Client: The target is a surface-adhesin protein E-like domain-containing protein from Pseudomonadota.

Target sequence: MRAALRIAACLLAAPAWANGPWQVALETPAEVVAIDRSSLQRTGDRVSFRERRSLRGGQRDAYSQRPLREVLARRVIDCRSRHVATLSHAAFSDGDALIEHQAVRLRDAAWQPLRQDDPVFRQVCGGS

Starting minibinder sequence: QREILKEFLDLFEFFFSFVLTKVKSAGGDDDDDEEFVRNAIQFYAQIAIERFQRRRERAARRQ

This is the structural model for those sequences.
């Protein structure tokens, strides 16, 4: 049974990889956070990548009051200092309706510290 | 279909080239400005492609 499940998962993973390179980093009842593995770009201690946050809670955009369903972002993590910044993002409501978007230069990005056990940091910075 | 996707990609390439030229001609340009524009266009183009694919998949399921 479990060996058959592992074989089936490998076969299903091949089509999933063909459809998208998203690797789940965090899954809770409120959200799923995934990283685009094909988007990783390393420059020294810094790694940039695309992040997808899928939301199922009652979160709403504060301005438009539309339901917040998905946020796509390009983020950069400094793996030495354990800080993260968002370079660009786009937020979507129901039916892929764009709520808002923004992009900033790296030099203008607001860096914030990461928690010690951040699952995104672990996937992006923690080799294997 | 493919024609819609091609028009969409051509528009993004046009905007990318136009924005790069505008940043360079503004006189405040450096490698950070050029990288910013390239990354922003790539970010938006990737989103547009992924949303277009979702629309096609949903339409196919209703048939």
């Amino acid at each position: 049974m479990r060996a058959a499940l592992r074989i089936a998962a490998c076969l299903l993973a091949a089509p999933a990889w063909a459809n998208g390179p998203w690797q789940v980093a965090l899954e809770t009842p409120a959200e799923v956070v995934a990283i685009d593995r094909s988007s990783l770009q390393r420059t020294g201690d810094r790694v940039s990548f695309r992040e997808r946050r899928s939301l199922r809670g009652g979160q709403r955009d504060a301005y438009s009051q539309r339901p917040l369903r998905e946020v796509l972002a390009r983020r950069v993590i400094d793996c030495r200092s354990r800080h993260v910044a968002t370079l660009s993002h786009a937020a979507f409501s129901d039916g892929d309706a764009l709520i808002e978007h923004q992009a900033v230069r790296l030099r203008d990005a607001a860096w914030q510290p990461l928690r010690q056990d951040d699952p995104v940091f672990r996937q992006v910075c923690g080799g294997s | 279909q493919r024609e819609i996707l091609k028009e969409f990609l051509d528009l993004f390439e046009f905007f990318f080239s136009f924005v790069l030229t505008k940043v360079k001609s503004a006189g405040g340009d450096d490698d950070d400005d050029e990288e910013f524009v390239r990354n922003a266009i790539q970010f938006y183009a990737q989103i547009a492609i992924e949303r277009f694919q979702r629309r096609r998949e949903r339409a196919a399921r209703r048939q």

Consultant: All structures and binding effects here are computed predictions, not measurements.

Client: How does F14->K alter the way the binder recognises the target?

Consultant: Predicted recognition improves. F14, in the binder's first helix, has no lasting contact, and lysine only grazes target L98 and H101. Elsewhere, binder F18 gains contact with target Q102, while binder F43 loses target A90. These small changes do not clearly explain the gain. This variant becomes the template, the design on which later replacements are made and judged.

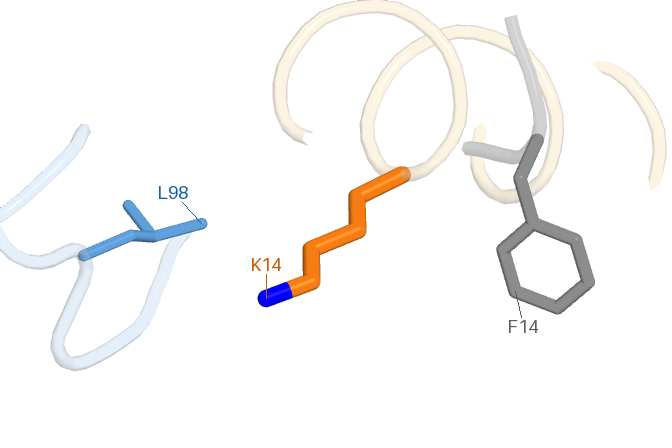
F14->K beside target L98, with the old side chain gray, the new one orange and target residues blue. Dashes in these pictures mark polar contacts in a single prediction; the discussion ignores those that don't recur across predictions.

Client: Consider D32->E. Does it raise, lower, or preserve binding?

Consultant: It is predicted to preserve it. In the second helix, either acid lies against target R107 and forms a salt bridge with it. The longer glutamate adds a hydrogen bond to that residue's backbone, to no evident benefit. The template keeps D32.

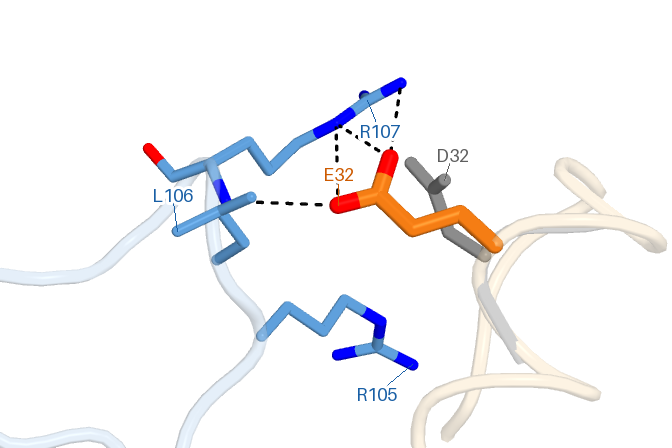
D32->E with target R105, L106 and R107.

Client: What verdict would you give F15->A?

Consultant: Unfavourable; predicted binding goes down. The first helix's F15 rests against target L98 and H101, and alanine reaches neither, probably leaving that patch uncovered. Binder Y44 also loses target A103, and binder R55 loses its packing against target D96. F15 stays.

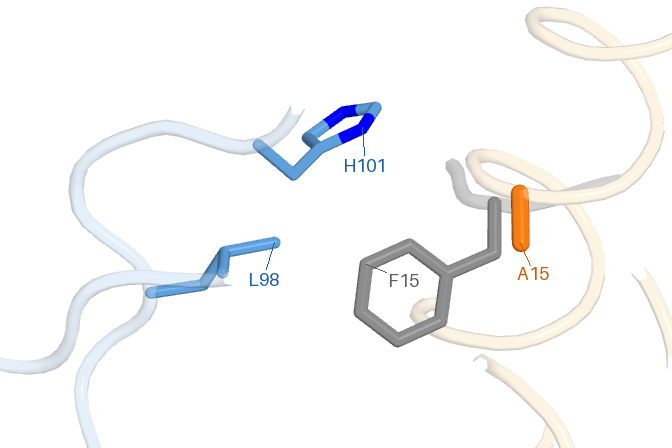
F15->A with target L98 and H101.

Client: How does F43->L affect recognition?

Consultant: Predicted recognition worsens sharply. From the second helix, F43 spreads over the target's strands at L72, A73, R74, S88 and H89. With leucine, no reliable binding arrangement emerges. Leucine is hydrophobic too, so the ring's size and flat shape probably matter. The template keeps F43.

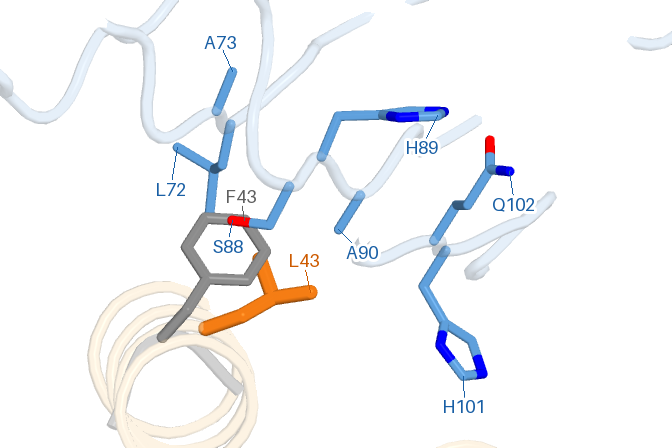
F43->L with target L72, A73, S88, H89, A90, H101 and Q102.

Client: Consider Y44->F. Which way does binding move?

Consultant: Up, in the prediction. Y44, in the second helix, lies against target H101 and A103 and hydrogen-bonds to H101. Phenylalanine keeps the packing without that bond, and binder K22 gains a hydrogen bond to target Q102. Perhaps the hydroxyl's bond does not repay the cost of taking it out of water. F44 joins the template.

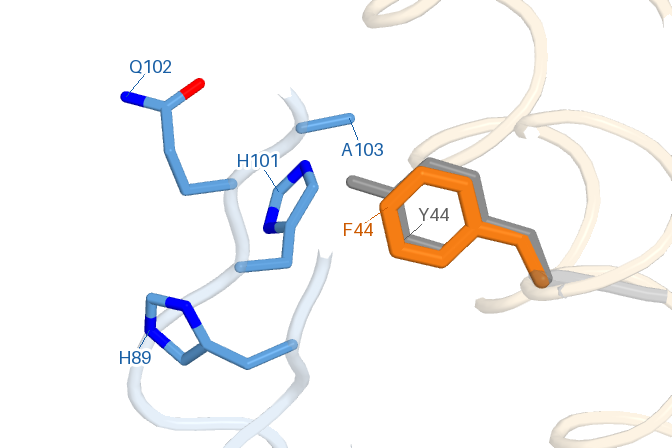
Y44->F with target H89, H101, Q102 and A103.

Client: What is your verdict on K22->Q?

Consultant: Neutral; predicted binding is flat. Glutamine gives up the first-helix lysine's hydrogen bond to target Q102 and merely brushes Q102 and R105. That bond seems dispensable. The template retains K22.

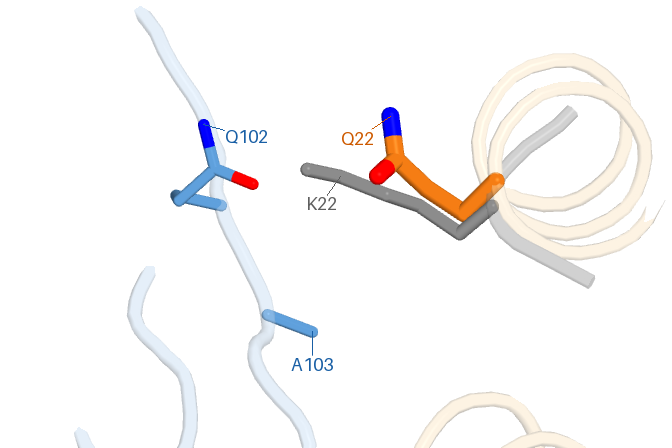
K22->Q with target Q102 and A103.

Client: How does F15->M + F18->Y + R51->Q alter recognition?

Consultant: It is predicted to worsen. Methionine still covers target L98 and H101. Tyrosine keeps F18's contacts with target H101, Q102 and A103 and adds a hydrogen bond to the A103 backbone. In the second helix, glutamine stays against target F92 and D96 but loses R51's salt bridges to E70 and D96. Binder R54 also ends up near the like-charged target R52. Poorer charge pairing could contribute, but the replacements cannot be separated. None is kept.

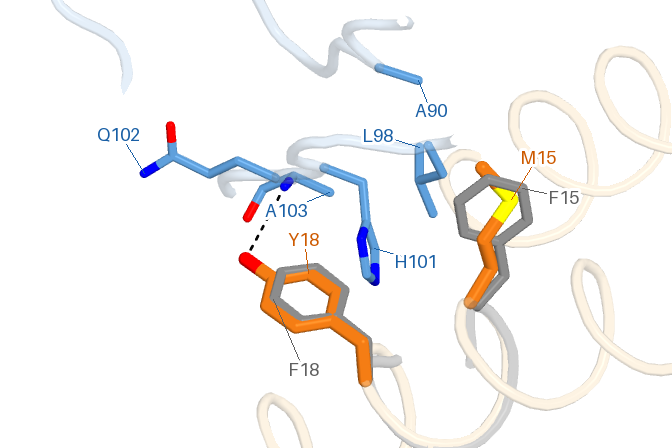
F18->Y and F15->M with target A90, L98, H101, Q102 and A103.

Client: Consider Q53->M. Does it raise, lower, or preserve binding?

Consultant: It preserves predicted binding. Q53, in the second helix, touches A18 in a target loop, whereas methionine finds no regular partner. That contact appears to matter little, and the template is unchanged.

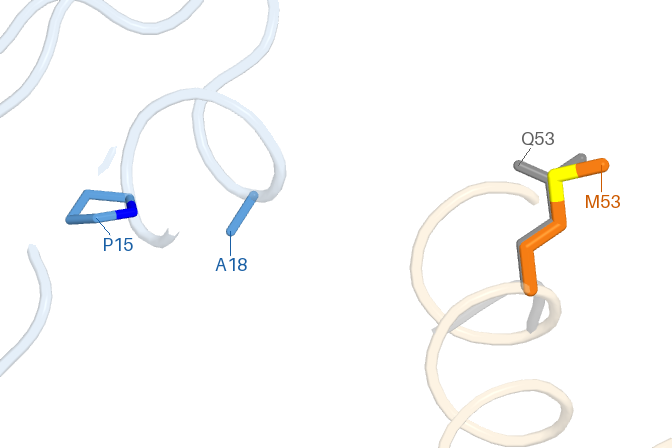
Q53->M with target P15 and A18.

Client: What verdict would you give Q46->P?

Consultant: Unfavourable; computed binding falls. Q46 leans against target R50, which proline hardly reaches. Proline also lacks the backbone NH needed for helical hydrogen bonding, so it may distort the second helix. Q46 stays.

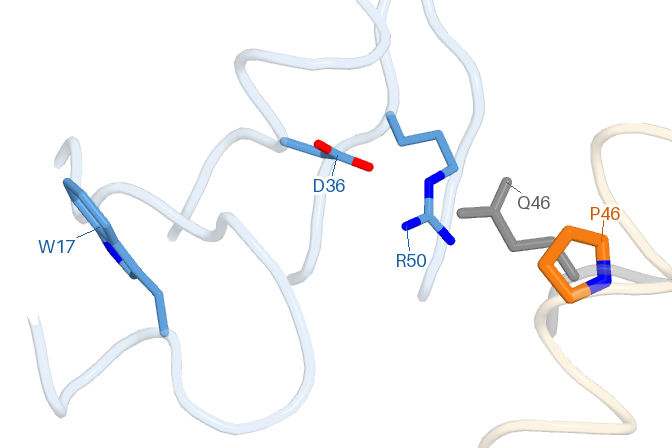
Q46->P with target W17, D36 and R50.

Client: What does K22->Y + G27->W + I47->F do to recognition?

Consultant: Predicted recognition becomes much worse. In the template, K22 bonds to target Q102, G27 sits in the binder's loop without a partner, and the second helix's I47 nestles against target L72 and F92. With the aromatic replacements, the binder has no dependable placement. Crowding or lost loop flexibility could be responsible, but no single cause is isolated. The template stands.

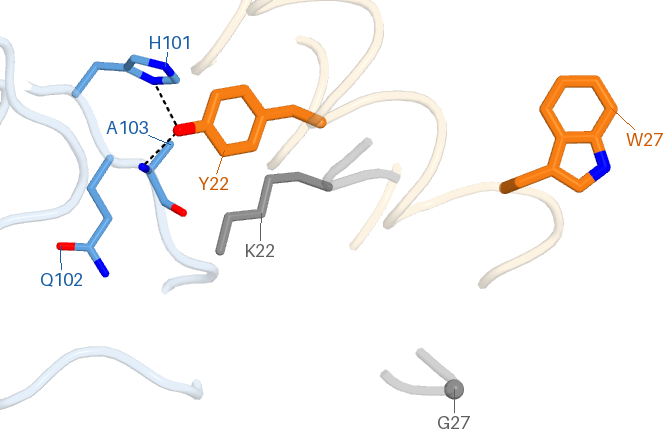
K22->Y and G27->W with target H101, Q102 and A103.

Client: Consider F12->Y + F43->W + R51->D. Where does binding go?

Consultant: Far down in the prediction, with no trustworthy complex to inspect. F12, in the first helix, has no stable target contact to lose. Tryptophan may be too bulky for F43's site on the strands, and aspartate would face R51's acidic partners, target E70 and D96, with a repelling charge. Either could hurt, and the whole set is dropped.

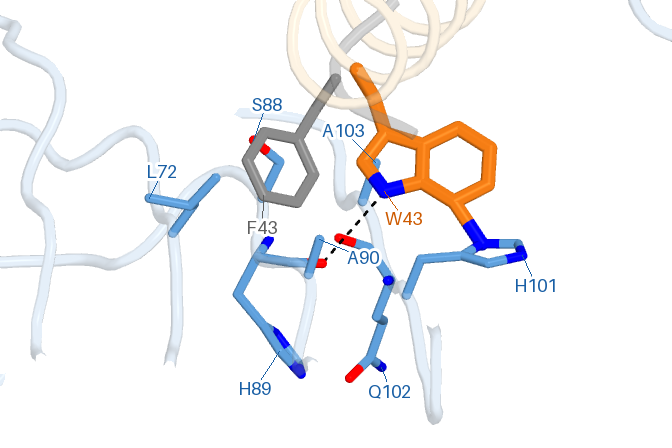
F43->W with target L72, S88, H89, A90, H101, Q102 and A103.

Client: What is your verdict on F18->Y + A26->E + I47->V?

Consultant: Favourable; predicted binding goes up. Tyrosine keeps the ring against target H101, Q102 and A103 and bonds to the A103 backbone. Where A26 has no partner at the end of the first helix, glutamate forms a salt bridge with target R105, though it also approaches the acidic D108. Valine retains isoleucine's contacts with target L72 and F92. Binder K22 switches from target Q102 to A103, touching it and bonding to its backbone.

The new polar contacts plausibly help, but no replacement earns the credit alone, and F18->Y also appears in the earlier, weaker combination. All three enter the template.

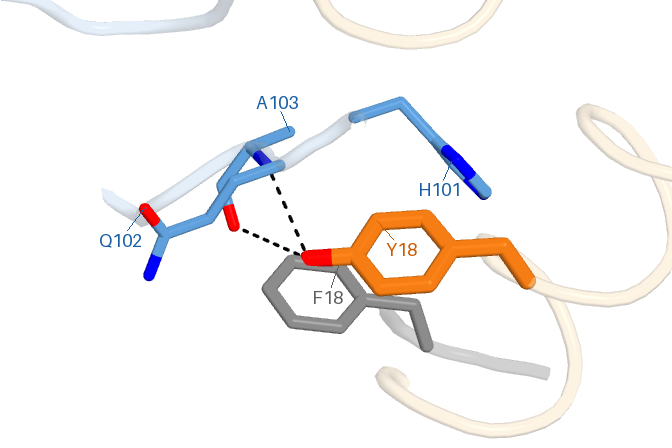
F18->Y with target H101, Q102 and A103.

Client: How does F15->L alter recognition?

Consultant: It worsens in the prediction. F15 now spans target A90, L98 and H101, while leucine holds only H101. Together with the alanine result, this suggests the patch needs a side chain with enough reach. F15 is retained.

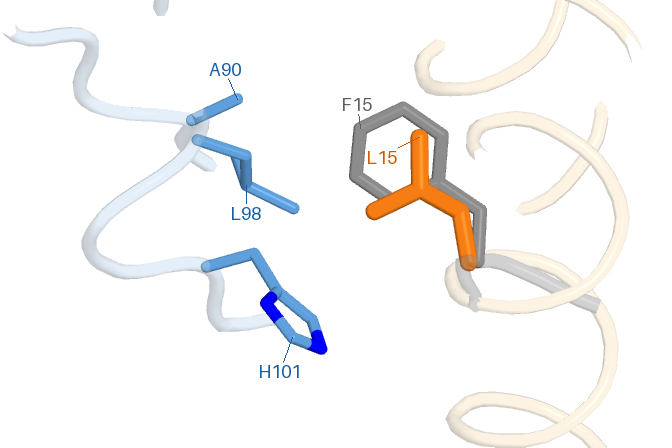
F15->L with target A90, L98 and H101.

Client: Consider F12->L + E34->N + R51->W. Does it raise, lower, or preserve binding?

Consultant: It is expected to preserve it. Binder positions 12 and 34 make no sustained target contact before or after. Tryptophan loses R51's salt bridges to target E70 and D96, but lies against F92 and D96 and bonds to the D96 backbone. Binder R55 also loses its salt bridge to D96. The new contacts may offset those losses, so position 51 need not always be positive. The template stays as it is.

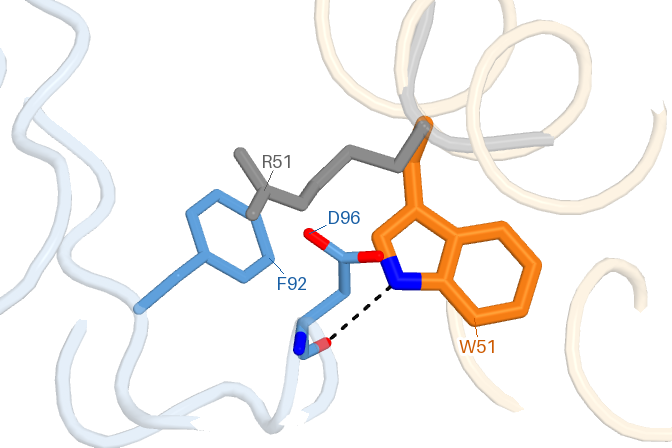
R51->W with target F92 and D96.

Client: What verdict would you give F43->M?

Consultant: Strongly unfavourable; predicted binding drops a long way, and no convincing bound structure remains. Flexible methionine apparently cannot reproduce the ring's fit against target L72, A73, R74, S88 and H89, any more than leucine can. F43 remains.

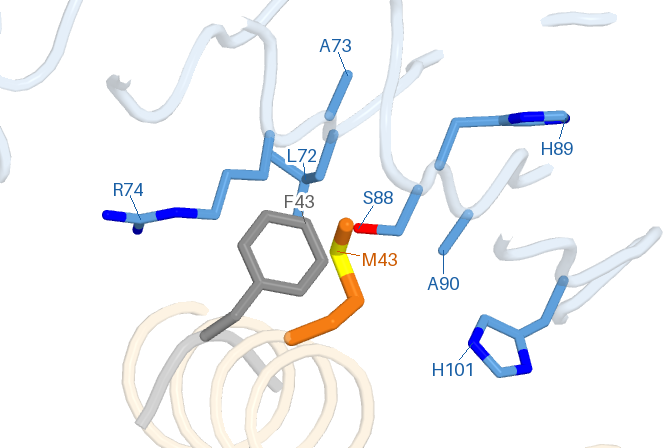
F43->M with target L72, A73, R74, S88, H89, A90 and H101.

Client: How does R58->F affect recognition?

Consultant: Predicted recognition is unchanged. R58, near the end of the second helix, forms a salt bridge with target D96, while phenylalanine makes no persistent contact. Binder R51, R54 and R55 also pair with D96 in the template, which may make this bridge redundant. The replacement is not adopted.

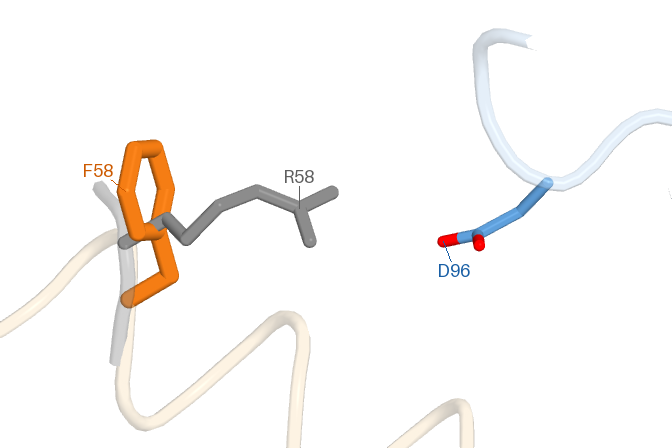
R58->F with target D96.

Client: Consider Y18->D + F44->M + R55->A. What happens to binding?

Consultant: It is predicted to fall steeply, and the binder shifts position. Aspartate only skims target H101, losing Y18's packing along H101 to A103 and its backbone bond. Methionine loses F44's hold on target H101 and A103, and alanine loses R55's contact and salt bridge with target D96. Removing both rings from the same strand is a likely cause, though the effects are entangled. Nothing carries forward.

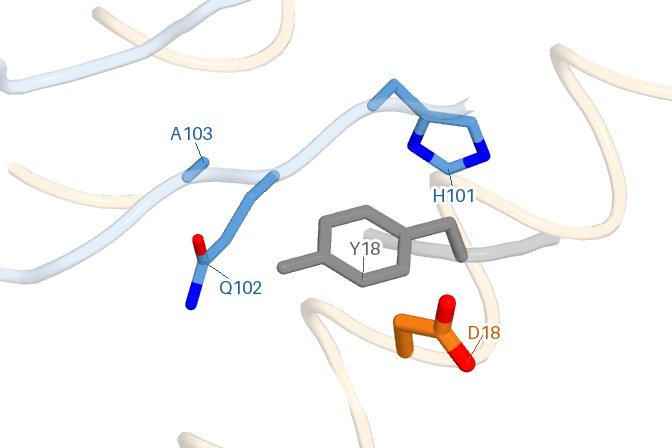
Y18->D with target H101, Q102 and A103.

Client: What is your verdict on L20->D + K22->Y + F36->T?

Consultant: Unfavourable; predicted binding goes down. Position 20, in the first helix, touches the target in neither form. Tyrosine loses K22's packing and backbone bond at target A103. In the second helix, F36 covers target A103, V104 and R105, but threonine reaches only R105. The binder shifts, its Y18 losing target A103 and its E26 losing the bridge to R105. A looser grip on this stretch may explain the decline, although no replacement is isolated. The template is kept.

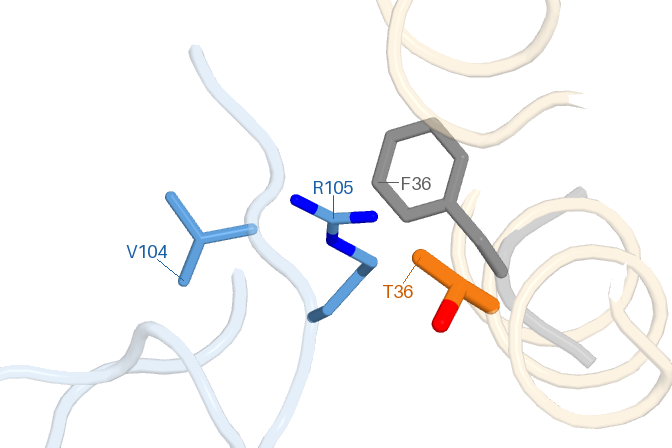
F36->T with target V104 and R105.

Client: Which design comes out best overall?

Consultant: The one carrying F14->K + F18->Y + A26->E + Y44->F + I47->V. It is predicted to bind far better than the start, and its modelled interface is confident.

Final sequence: QREILKEFLDLFEKFFSYVLTKVKSEGGDDDDDEEFVRNAIQFFAQVAIERFQRRRERAARRQ

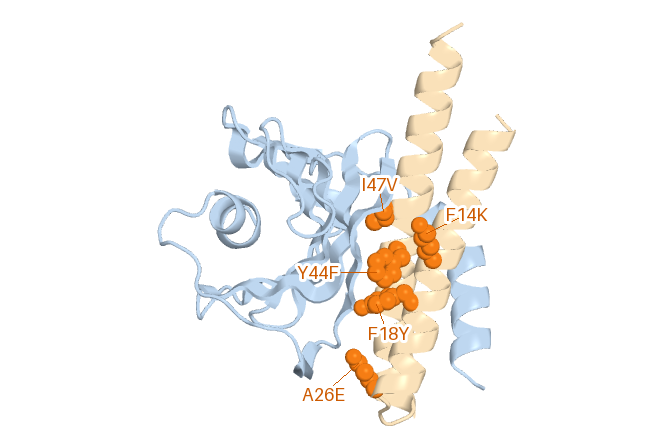
The final complex, with the target pale blue, the binder pale orange and side chains that differ from the start as orange spheres.

Client: What does this target want from a binder?

Consultant: The predictions favour aromatic rings laid across its strands. The clearest preferences are phenylalanine at binder position 43, against target L72 to R74, S88 and H89, and at 15, against target A90, L98 and H101. At binder position 44, phenylalanine does better than tyrosine. Binder Y18 and F36 cover the target's H101 to R105 stretch and V47 meets L72 and F92, though the evidence for these comes from combinations. Lysine is favoured over phenylalanine at 14, for unclear reasons.

Around that core, the favoured design matches charges. Binder E26, D32 and D33 face the target's R105 and R107 region, binder E50 faces target R50, and the binder's arginines face target E70 and D96. Individual polar contacts can be spared, as at binder positions 22, 53 and 58.

The predictions argue against leucine or methionine at 43, alanine or leucine at 15, and proline at 46. Less directly, they discourage extra bulk at 43 and 47, an acid at 51, and removing the rings at 18, 36 and 44.